Target: DUF2513 domain-containing protein from Lactiplantibacillus plantarum.

Target sequence: MELNHELIRSLLLFVESNDSLLGVSDDQLRDFVKKQNVSYEQLTYVIRRLEEKDLINAYIQTGSNIVVDMSINSLTFDGHAYLDNIRDPEVWKKTKSVTSKLASVSMDIAVKVASNVVIKMLGLD

Starting antibody Fv, numbered sequentially along each chain: VH: QVQLVQSGGGVVQPGRSLKLSCLASGYDLDDLRINWVKQRPGRGLEWIGRIRYNDGTTHYNQDFKDRFTISRDKSKNTLYLQMNSLRPEDTAVYYCARLENQSLSDWGQGTLVTVSS VL: DIQMTQSPSTLSASVGDRVTITCKASENIKILLSWYQQKPGKAPKLLIYGAFRLQTGVPSRFSGSGSGTDFTLTISSLQPDDFATYYCGQKMDKIITFGQGTKVEVK

Backbone model:
């Protein structure tokens, strides 16, 4: 499955806006997928990739090899850093422009490109 | 369903090197993240670092970063802890453990390393 | 780094006792806290993750509670199999840190 980076940006913003002690619940995530017009399976794929890259702290429960419950407790330090870069519409626009040259973009590439875009915009290169 | 079988320990002299192995098996090895944990005799647990099996990305406890290297060989389904310039205080049991749900869910059986003259 | 402090360091108890172990984090870790059990000569075993979530195969006499900086592991009725050392651990970010351990031994 190809990473949906627009969904990732929307999810990270959603997690940030829901800074409760328990984080974002499964019910909230199911409502989020309806609003984003994506499947729960597409969201699961995104959450696993974000968790593997250490951008979020997630809990994923499975039963009979099916995900039965998910929650996202928080953004990590790196998750906040990535979001801080891409929340700015100009950074996001330029990040998408750079990454559009590729057939698919890994989470690792997206993070590096966004950071480089910010560095270039600030003249620190 | 992940199983972790450890090997490679032993008795070594100070200043020498040793490479510990952690053989992994299970369905989602590409999602596997393996941590190394040190436990000195009669002491608590100390996290050394972690590797993401899929792409080899590592994170380290700064106390170990200069002498210890974590790696993997996908052709052998094996994770490694390379320990260099060994000191007597490195005498410990070393565990590999899977990170899942922000916790160490599955542990290898442990490997004893003894650093002694 | 986030430091984890357990108390007590050692606890003497009898079969049937209610046992309570506490863990304090040096900063807010929300619910990103785990509990481990270790017996002599054996690897640690995960009991509780997410402060209160019981790992598969762990008896229901074990429970966890707390949030923020203060966490508790409770054994409702101690069994002979429960004499062991218990560790809390956190992973709020990249780094994992553990408490120093609590030894539960026969009274």
């Amino acid at each position: 499955m190809e990473l949906n980076h627009e969904l990732i940006r929307s999810l990270l913003l959603f997690v940030e806006s829901n800074d409760s002690l328990l984080g974002v619940s499964d019910d909230q995530l199911r409502d989020f997928v309806k609003k984003q017009n994506v499947s729960y399976e597409q969201l699961t794929y995104v959450i696993r990739r974000l968790e593997e890259k250490d951008l979020i702290n997630a809990y994923i429960q499975t039963g009979s090899n099916i995900v039965v419950d998910m929650s996202i407790n928080s953004l990590t330090f790196d998750g906040h850093a990535y979001l801080d870069n891409i929340r700015d519409p100009e950074v996001w626009k330029k990040t998408k422009s750079v990454t559009s040259k590729l057939a698919s973009v890994s989470m690792d590439i997206a993070v590096k490109v966004a950071s480089n875009v910010v560095i270039k915009m600030l003249g620190l290169d | 369903q992940v199983q972790l079988v450890q090997s490679g320990g032993g008795v070594v002299q100070p200043g020498r090197s040793l490479k510990l192995s952690c053989l992994a098996s299970g369905y989602d090895l590409d999602d596997l993240r393996i941590n190394w944990v040190k436990q000195r005799p009669g002491r608590g647990l100390e996290w050394i670092g972690r590797i993401r099996y899929n792409d080899g990305t590592t994170h380290y406890n700064q106390d170990f970063k200069d002498r210890f290297t974590i790696s993997r060989d996908k052709s052998k389904n094996t994770l490694y802890l390379q320990m260099n310039s060994l000191r007597p205080e490195d005498t410990a049991v070393y565990y590999c453990a899977r990170l899942e749900n922000q916790s160490l869910s599955d542990w290898g059986q442990g490997t004893l390393v003894t650093v002694s003259s | 780094d986030i430091q984890m402090t357990q108390s007590p360091s050692t606890l003497s108890a009898s079969v049937g006792d209610r046992v309570t172990i506490t863990c304090k984090a040096s900063e807010n870790i929300k619910i990103l806290l785990s509990w481990y059990q270790q017996k002599p000569g054996k690897a640690p075993k995960l009991l509780i993750y997410g402060a209160f979530r019981l790992q598969t195969g762990v008896p229901s006499r074990f429970s966890g509670s707390g949030s923020g900086t203060d966490f508790t592991l409770t054994i409702s009725s101690l069994q002979p199999d429960d004499f062991a050392t218990y560790y809390c651990g956190q992973k709020m970010d990249k780094i994992i840190t553990f408490g120093q351990g609590t030894k539960v031994e026969v009274k």

All structures and binding effects here were computed, and none has been tested experimentally.

## Mutant 1

VH R33→K, in CDR-H1, ranked better than the starting design and became the parent sequence. Like arginine, lysine bonded to the backbone and carboxylate of target E51, but it traded packing against E52 for a salt bridge to D54. VH R52 also shifted from target E52 to D54, while VL K91 let go of D54. The shorter cation may have fitted this acidic patch more comfortably.

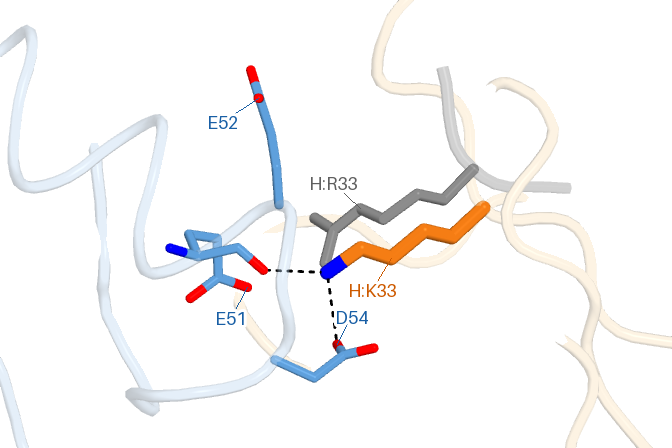
VH R33→K near target E51, E52 and D54, with the old side chain gray, the new one orange and target residues blue. The close-ups each come from a single predicted structure, whose polar contacts are dashed; the text follows the consensus of the predictions, so the two can differ.

## Mutant 2

The CDR-L1 swap VL L32→S was predicted to strengthen binding and was kept. Leucine had rested against target N57, Y59 and N73, whereas serine only grazed Y59 and N73. Neighboring VL K30 and the backbone of VL I31 gained hydrogen bonds to target N73, suggesting that removing hydrophobic bulk let the loop settle onto this polar strand.

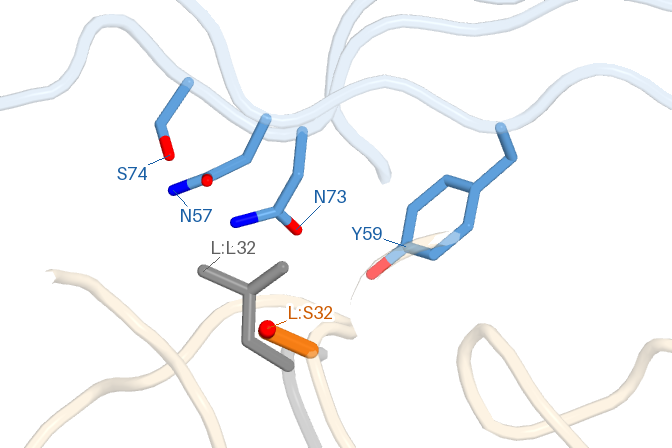
VL L32→S beside target N57, Y59, N73 and S74.

## Mutant 3

With VL K30→R, predicted binding was weaker, so the parent sequence stood. Arginine preserved lysine's contacts with target L21 and N73 and added hydrogen bonds to the backbone of N18 and S20. However, VL D93 in CDR-L3 lost its bond to the target F77 backbone, which may have outweighed the gain.

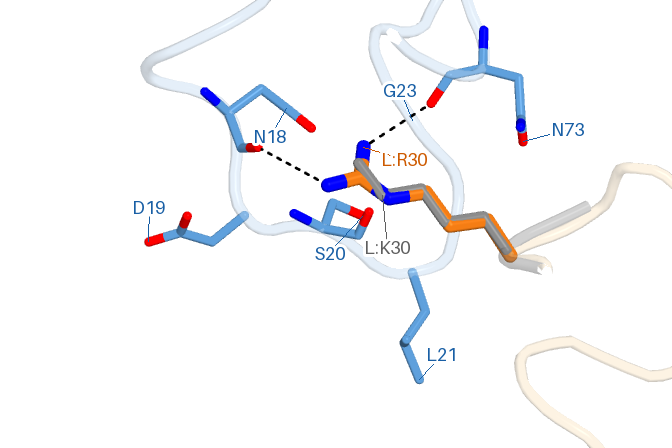
VL K30→R near target N18, S20, L21 and N73.

## Mutant 4

The framework swap VL Y49→F was predicted to be tolerated, without benefit, and was not adopted. Both rings lay against target Y59, and phenylalanine also reached Q61. The hydroxyl appeared dispensable.

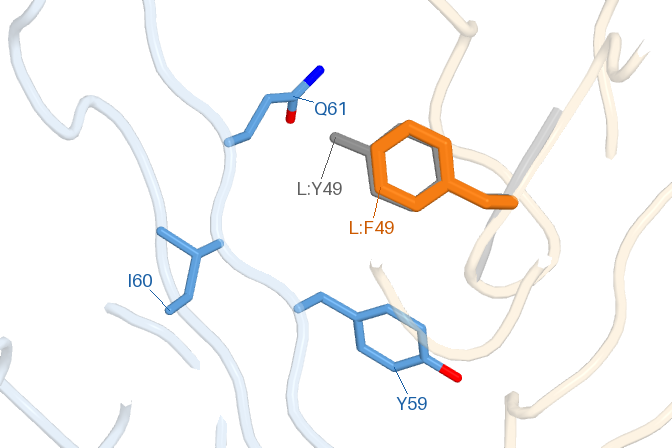
VL Y49→F beside target Y59, I60 and Q61.

## Mutant 5

VL N28→R, in CDR-L1, ranked level with the parent sequence and was set aside. Asparagine had brushed target L21, and the longer arginine packed against it, apparently to little effect.

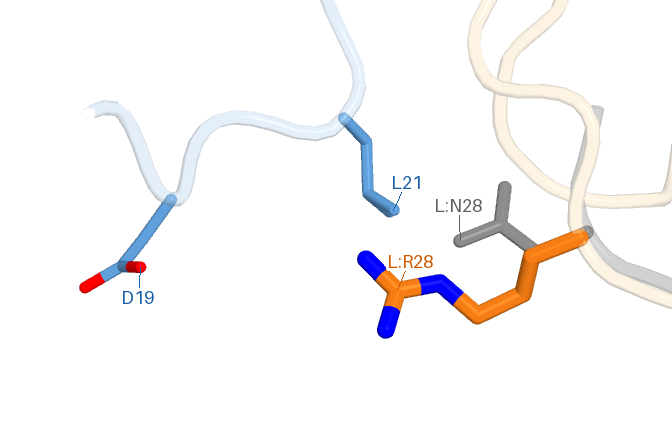
VL N28→R near target D19 and L21.

## Mutant 6

VL S32→V was predicted to bind more weakly and was dropped. Valine packed against target N73 more than serine had, but the VL I31 backbone lost its bond to N73, and VL D93 its bond to F77. As with leucine, a hydrophobic side chain here seemed to disturb nearby hydrogen bonding.

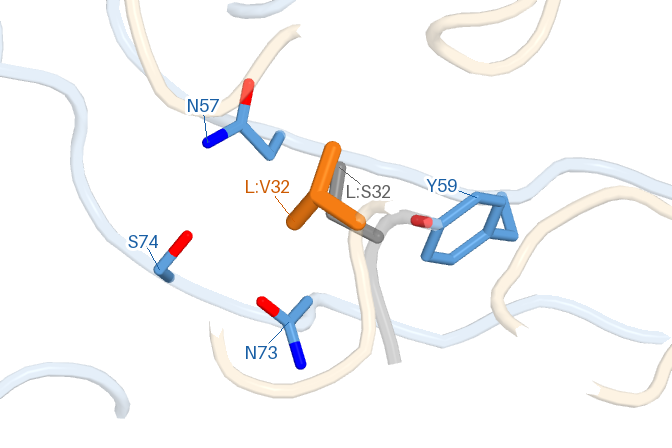
VL S32→V among target N57, Y59, N73 and S74.

## Mutant 7

VL I31→N ranked worse, leaving the parent sequence unchanged. Isoleucine had packed against target L22 and Y59. Asparagine kept the L22 contact and the existing backbone bonds, and replaced the Y59 packing with hydrogen bonds to L21, L22 and Y59. Burying an amide beside nonpolar groups may have cost more than those bonds returned.

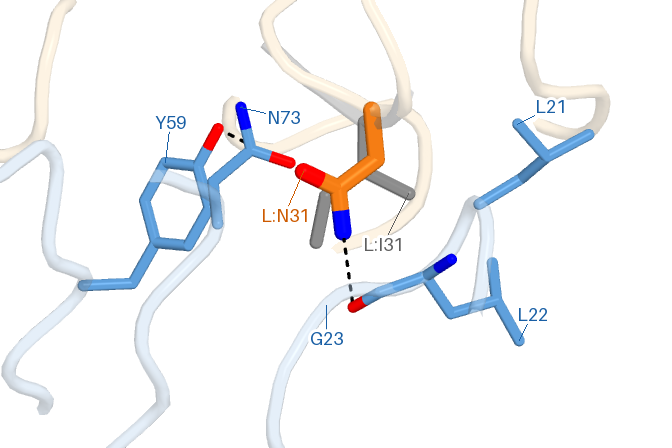
VL I31→N near target L21, L22, Y59 and N73.

## Mutant 8

Together, VH D31→N and VL K30→R, I31→A and S32→N were predicted to be advantageous, and this mutant became the parent sequence. In CDR-H1, VH N31 replaced a like-charge approach to target E52 with a hydrogen bond.

In CDR-L1, VL R30 added bonds to the target S20 backbone and to N73, and packed against S74. VL A31 gave up isoleucine's contacts with Y59 and N73, but still touched L22 and paired backbones with L21. VL N32 hydrogen-bonded to Y59 and N73, which serine had scarcely reached.

No swap could be credited individually. Arginine alone had ranked worse at VL 30, but this time VL D93 stayed bonded to target F77, so its effect may have depended on its neighbors.

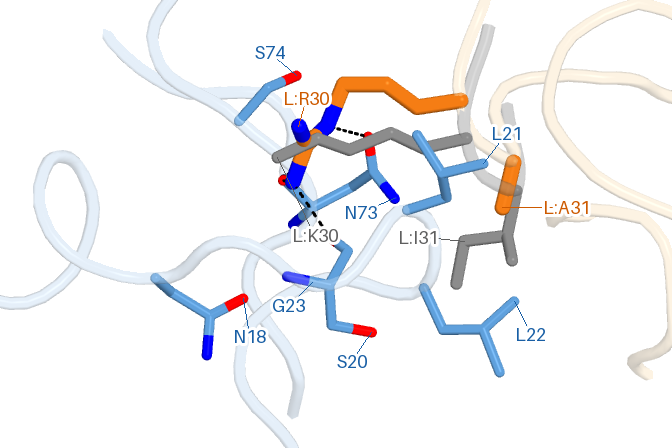
VL K30→R and I31→A near target S20, L21, L22, N73 and S74.

## Mutant 9

Combining VH D55→E with VL N32→E, L33→I and G50→I was predicted to weaken binding greatly, and none was kept. In CDR-H2, VH E55 lost aspartate's salt bridge to target K53 and sat near the like-charged E52. VL E32 still bonded to target N73 but no longer to Y59. VL I33 made no stable contact, while VL I50 in CDR-L2 pressed against Y59, which glycine had only skimmed. VH K33 also lost several contacts with the acidic patch. Poorer charge pairing plausibly contributed, though no swap was isolated.

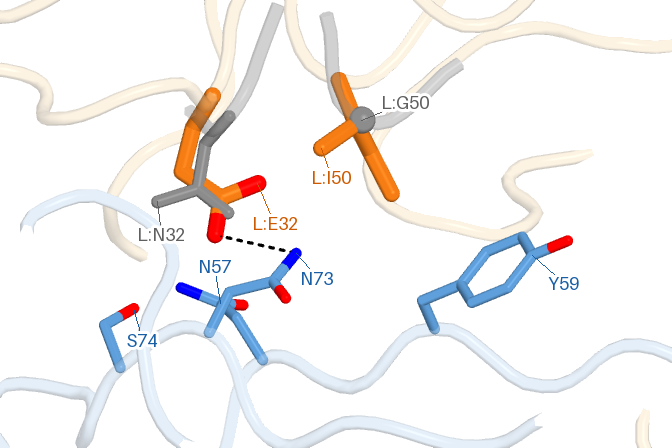
VL N32→E and G50→I near target N57, Y59, N73 and S74.

## Mutant 10

VH H59→N and Q102→Y, with VL R30→W and G50→Y, ranked far worse and were discarded. VH 59, in CDR-H2, stayed marginal to target D54. VH Y102, in CDR-H3, lost glutamine's contacts with target A58 and Y59 and leaned on N73. VL W30 packed against target L21 and S74 without arginine's hydrogen bonds, while VL Y50 reached N73 and the L22 backbone. VH N31 also left target E52. The added rings may collectively have crowded the site.

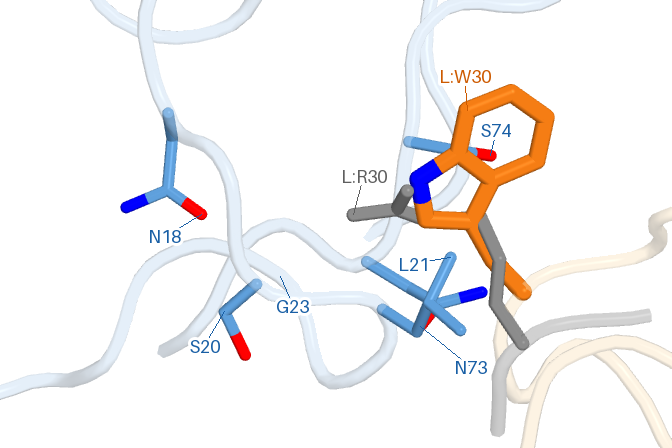
VL R30→W near target S20, L21, N73 and S74.

## Mutant 11

On the updated parent sequence, VL Y49→F again left predicted binding about the same, and tyrosine stayed. Phenylalanine kept the target Y59 contact and added Q61, to which VL R53 now hydrogen-bonded. Either ring seemed adequate.

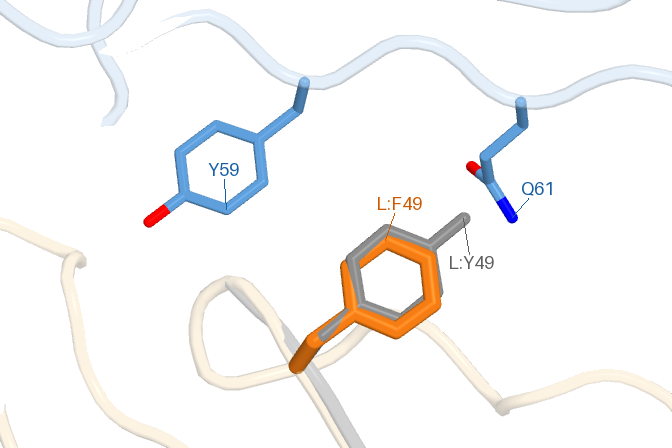
VL Y49→F beside target Y59 and Q61.

## Mutant 12

VH N31→D and N101→D, plus VL Y49→N and D93→I, were predicted to be severely damaging and were rejected. The complex could not be modeled reliably, so the new contacts were unknown. Previously, VH N31 had bonded to target E52, VH N101 in CDR-H3 to the I60 backbone, and VL D93 to the F77 backbone, while VL Y49 had packed on Y59. Disturbing these together while adding negative charge against an acidic target may have been too much.

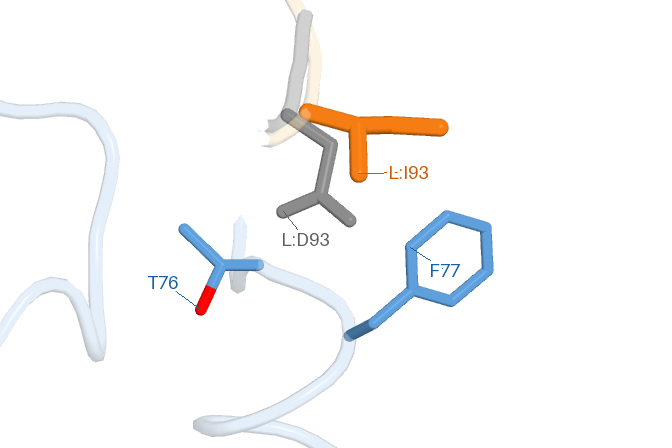
VL D93→I near target T76 and F77, with the mutant overlaid on the parent sequence's pose.

## Mutant 13

VH Q102→S ranked about equal to the parent sequence and was not retained. Serine lost glutamine's bond to the target A58 backbone but bonded to N57 and still touched Y59. One polar contact apparently substituted for another.

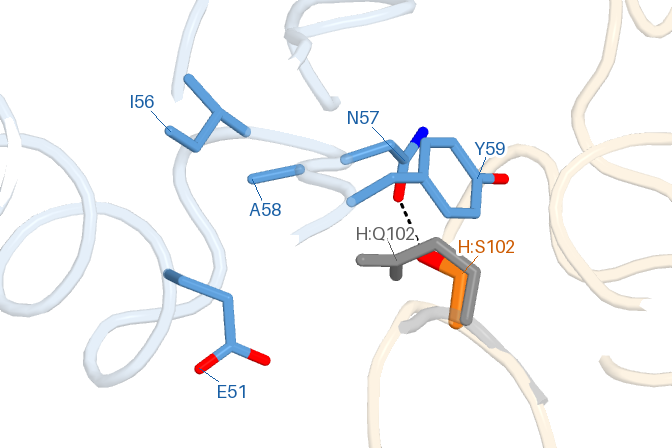
VH Q102→S near target N57, A58 and Y59.

## Mutant 14

Predicted binding was weaker with VL K91→R, in CDR-L3, so lysine stayed. Arginine exchanged lysine's hydrogen bond to target N57 for a salt bridge to D54. Meanwhile, VL R30 lost a bond to target N73, and VL D93 left F77. The ion pair probably did not offset these losses.

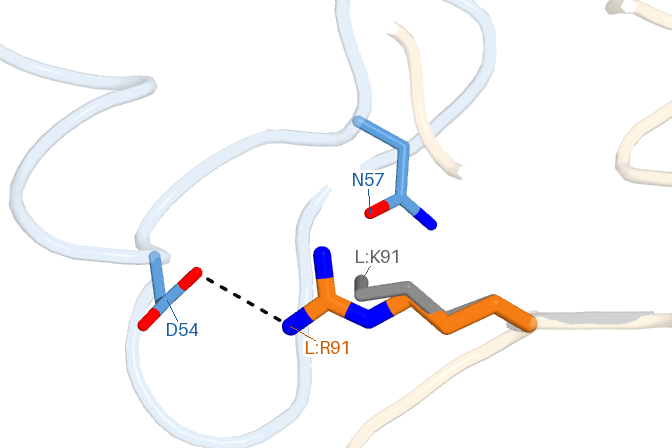
VL K91→R near target D54 and N57.

## What the predictions favor

Mutant 8 was the best design and ranked far better than the start, carrying VH D31→N and R33→K with VL K30→R, I31→A and L32→N.

Final sequence: VH: QVQLVQSGGGVVQPGRSLKLSCLASGYDLDNLKINWVKQRPGRGLEWIGRIRYNDGTTHYNQDFKDRFTISRDKSKNTLYLQMNSLRPEDTAVYYCARLENQSLSDWGQGTLVTVSS VL: DIQMTQSPSTLSASVGDRVTITCKASENIRANLSWYQQKPGKAPKLLIYGAFRLQTGVPSRFSGSGSGTDFTLTISSLQPDDFATYYCGQKMDKIITFGQGTKVEVK

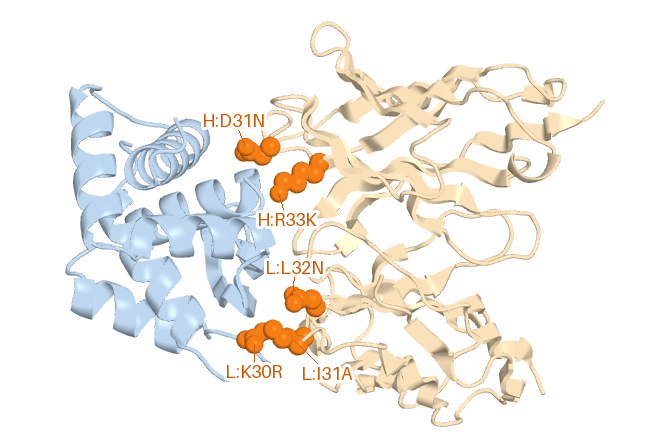
The final complex, with the target pale blue, the binder pale orange and side chains changed from the start as orange spheres.

At target E51, E52 and D54, the predictions favored lysine over arginine at VH 33. The best design paired it with neutral VH N31, cationic VH R52, and VH D55 facing target K53.

Along target N57, Y59 and N73, they favored a compact, uncharged polar residue at VL 32 and lysine at VL 91, while accepting either tested ring at VL 49 and glutamine or serine at VH 102. Beside target L21 and L22, nonpolar residues appeared to suit VL 31, and VL R30 ranked well only with its accompanying swaps. The bond from VL D93 to the target F77 backbone looked worth preserving, since mutants that lost it ranked worse.

The predictions argued against hydrophobic side chains at VL 32, asparagine at VL 31, and new contacts that displaced existing hydrogen bonds. Added acids and multiple bulky rings also looked unfavorable, although they were tried only in combinations.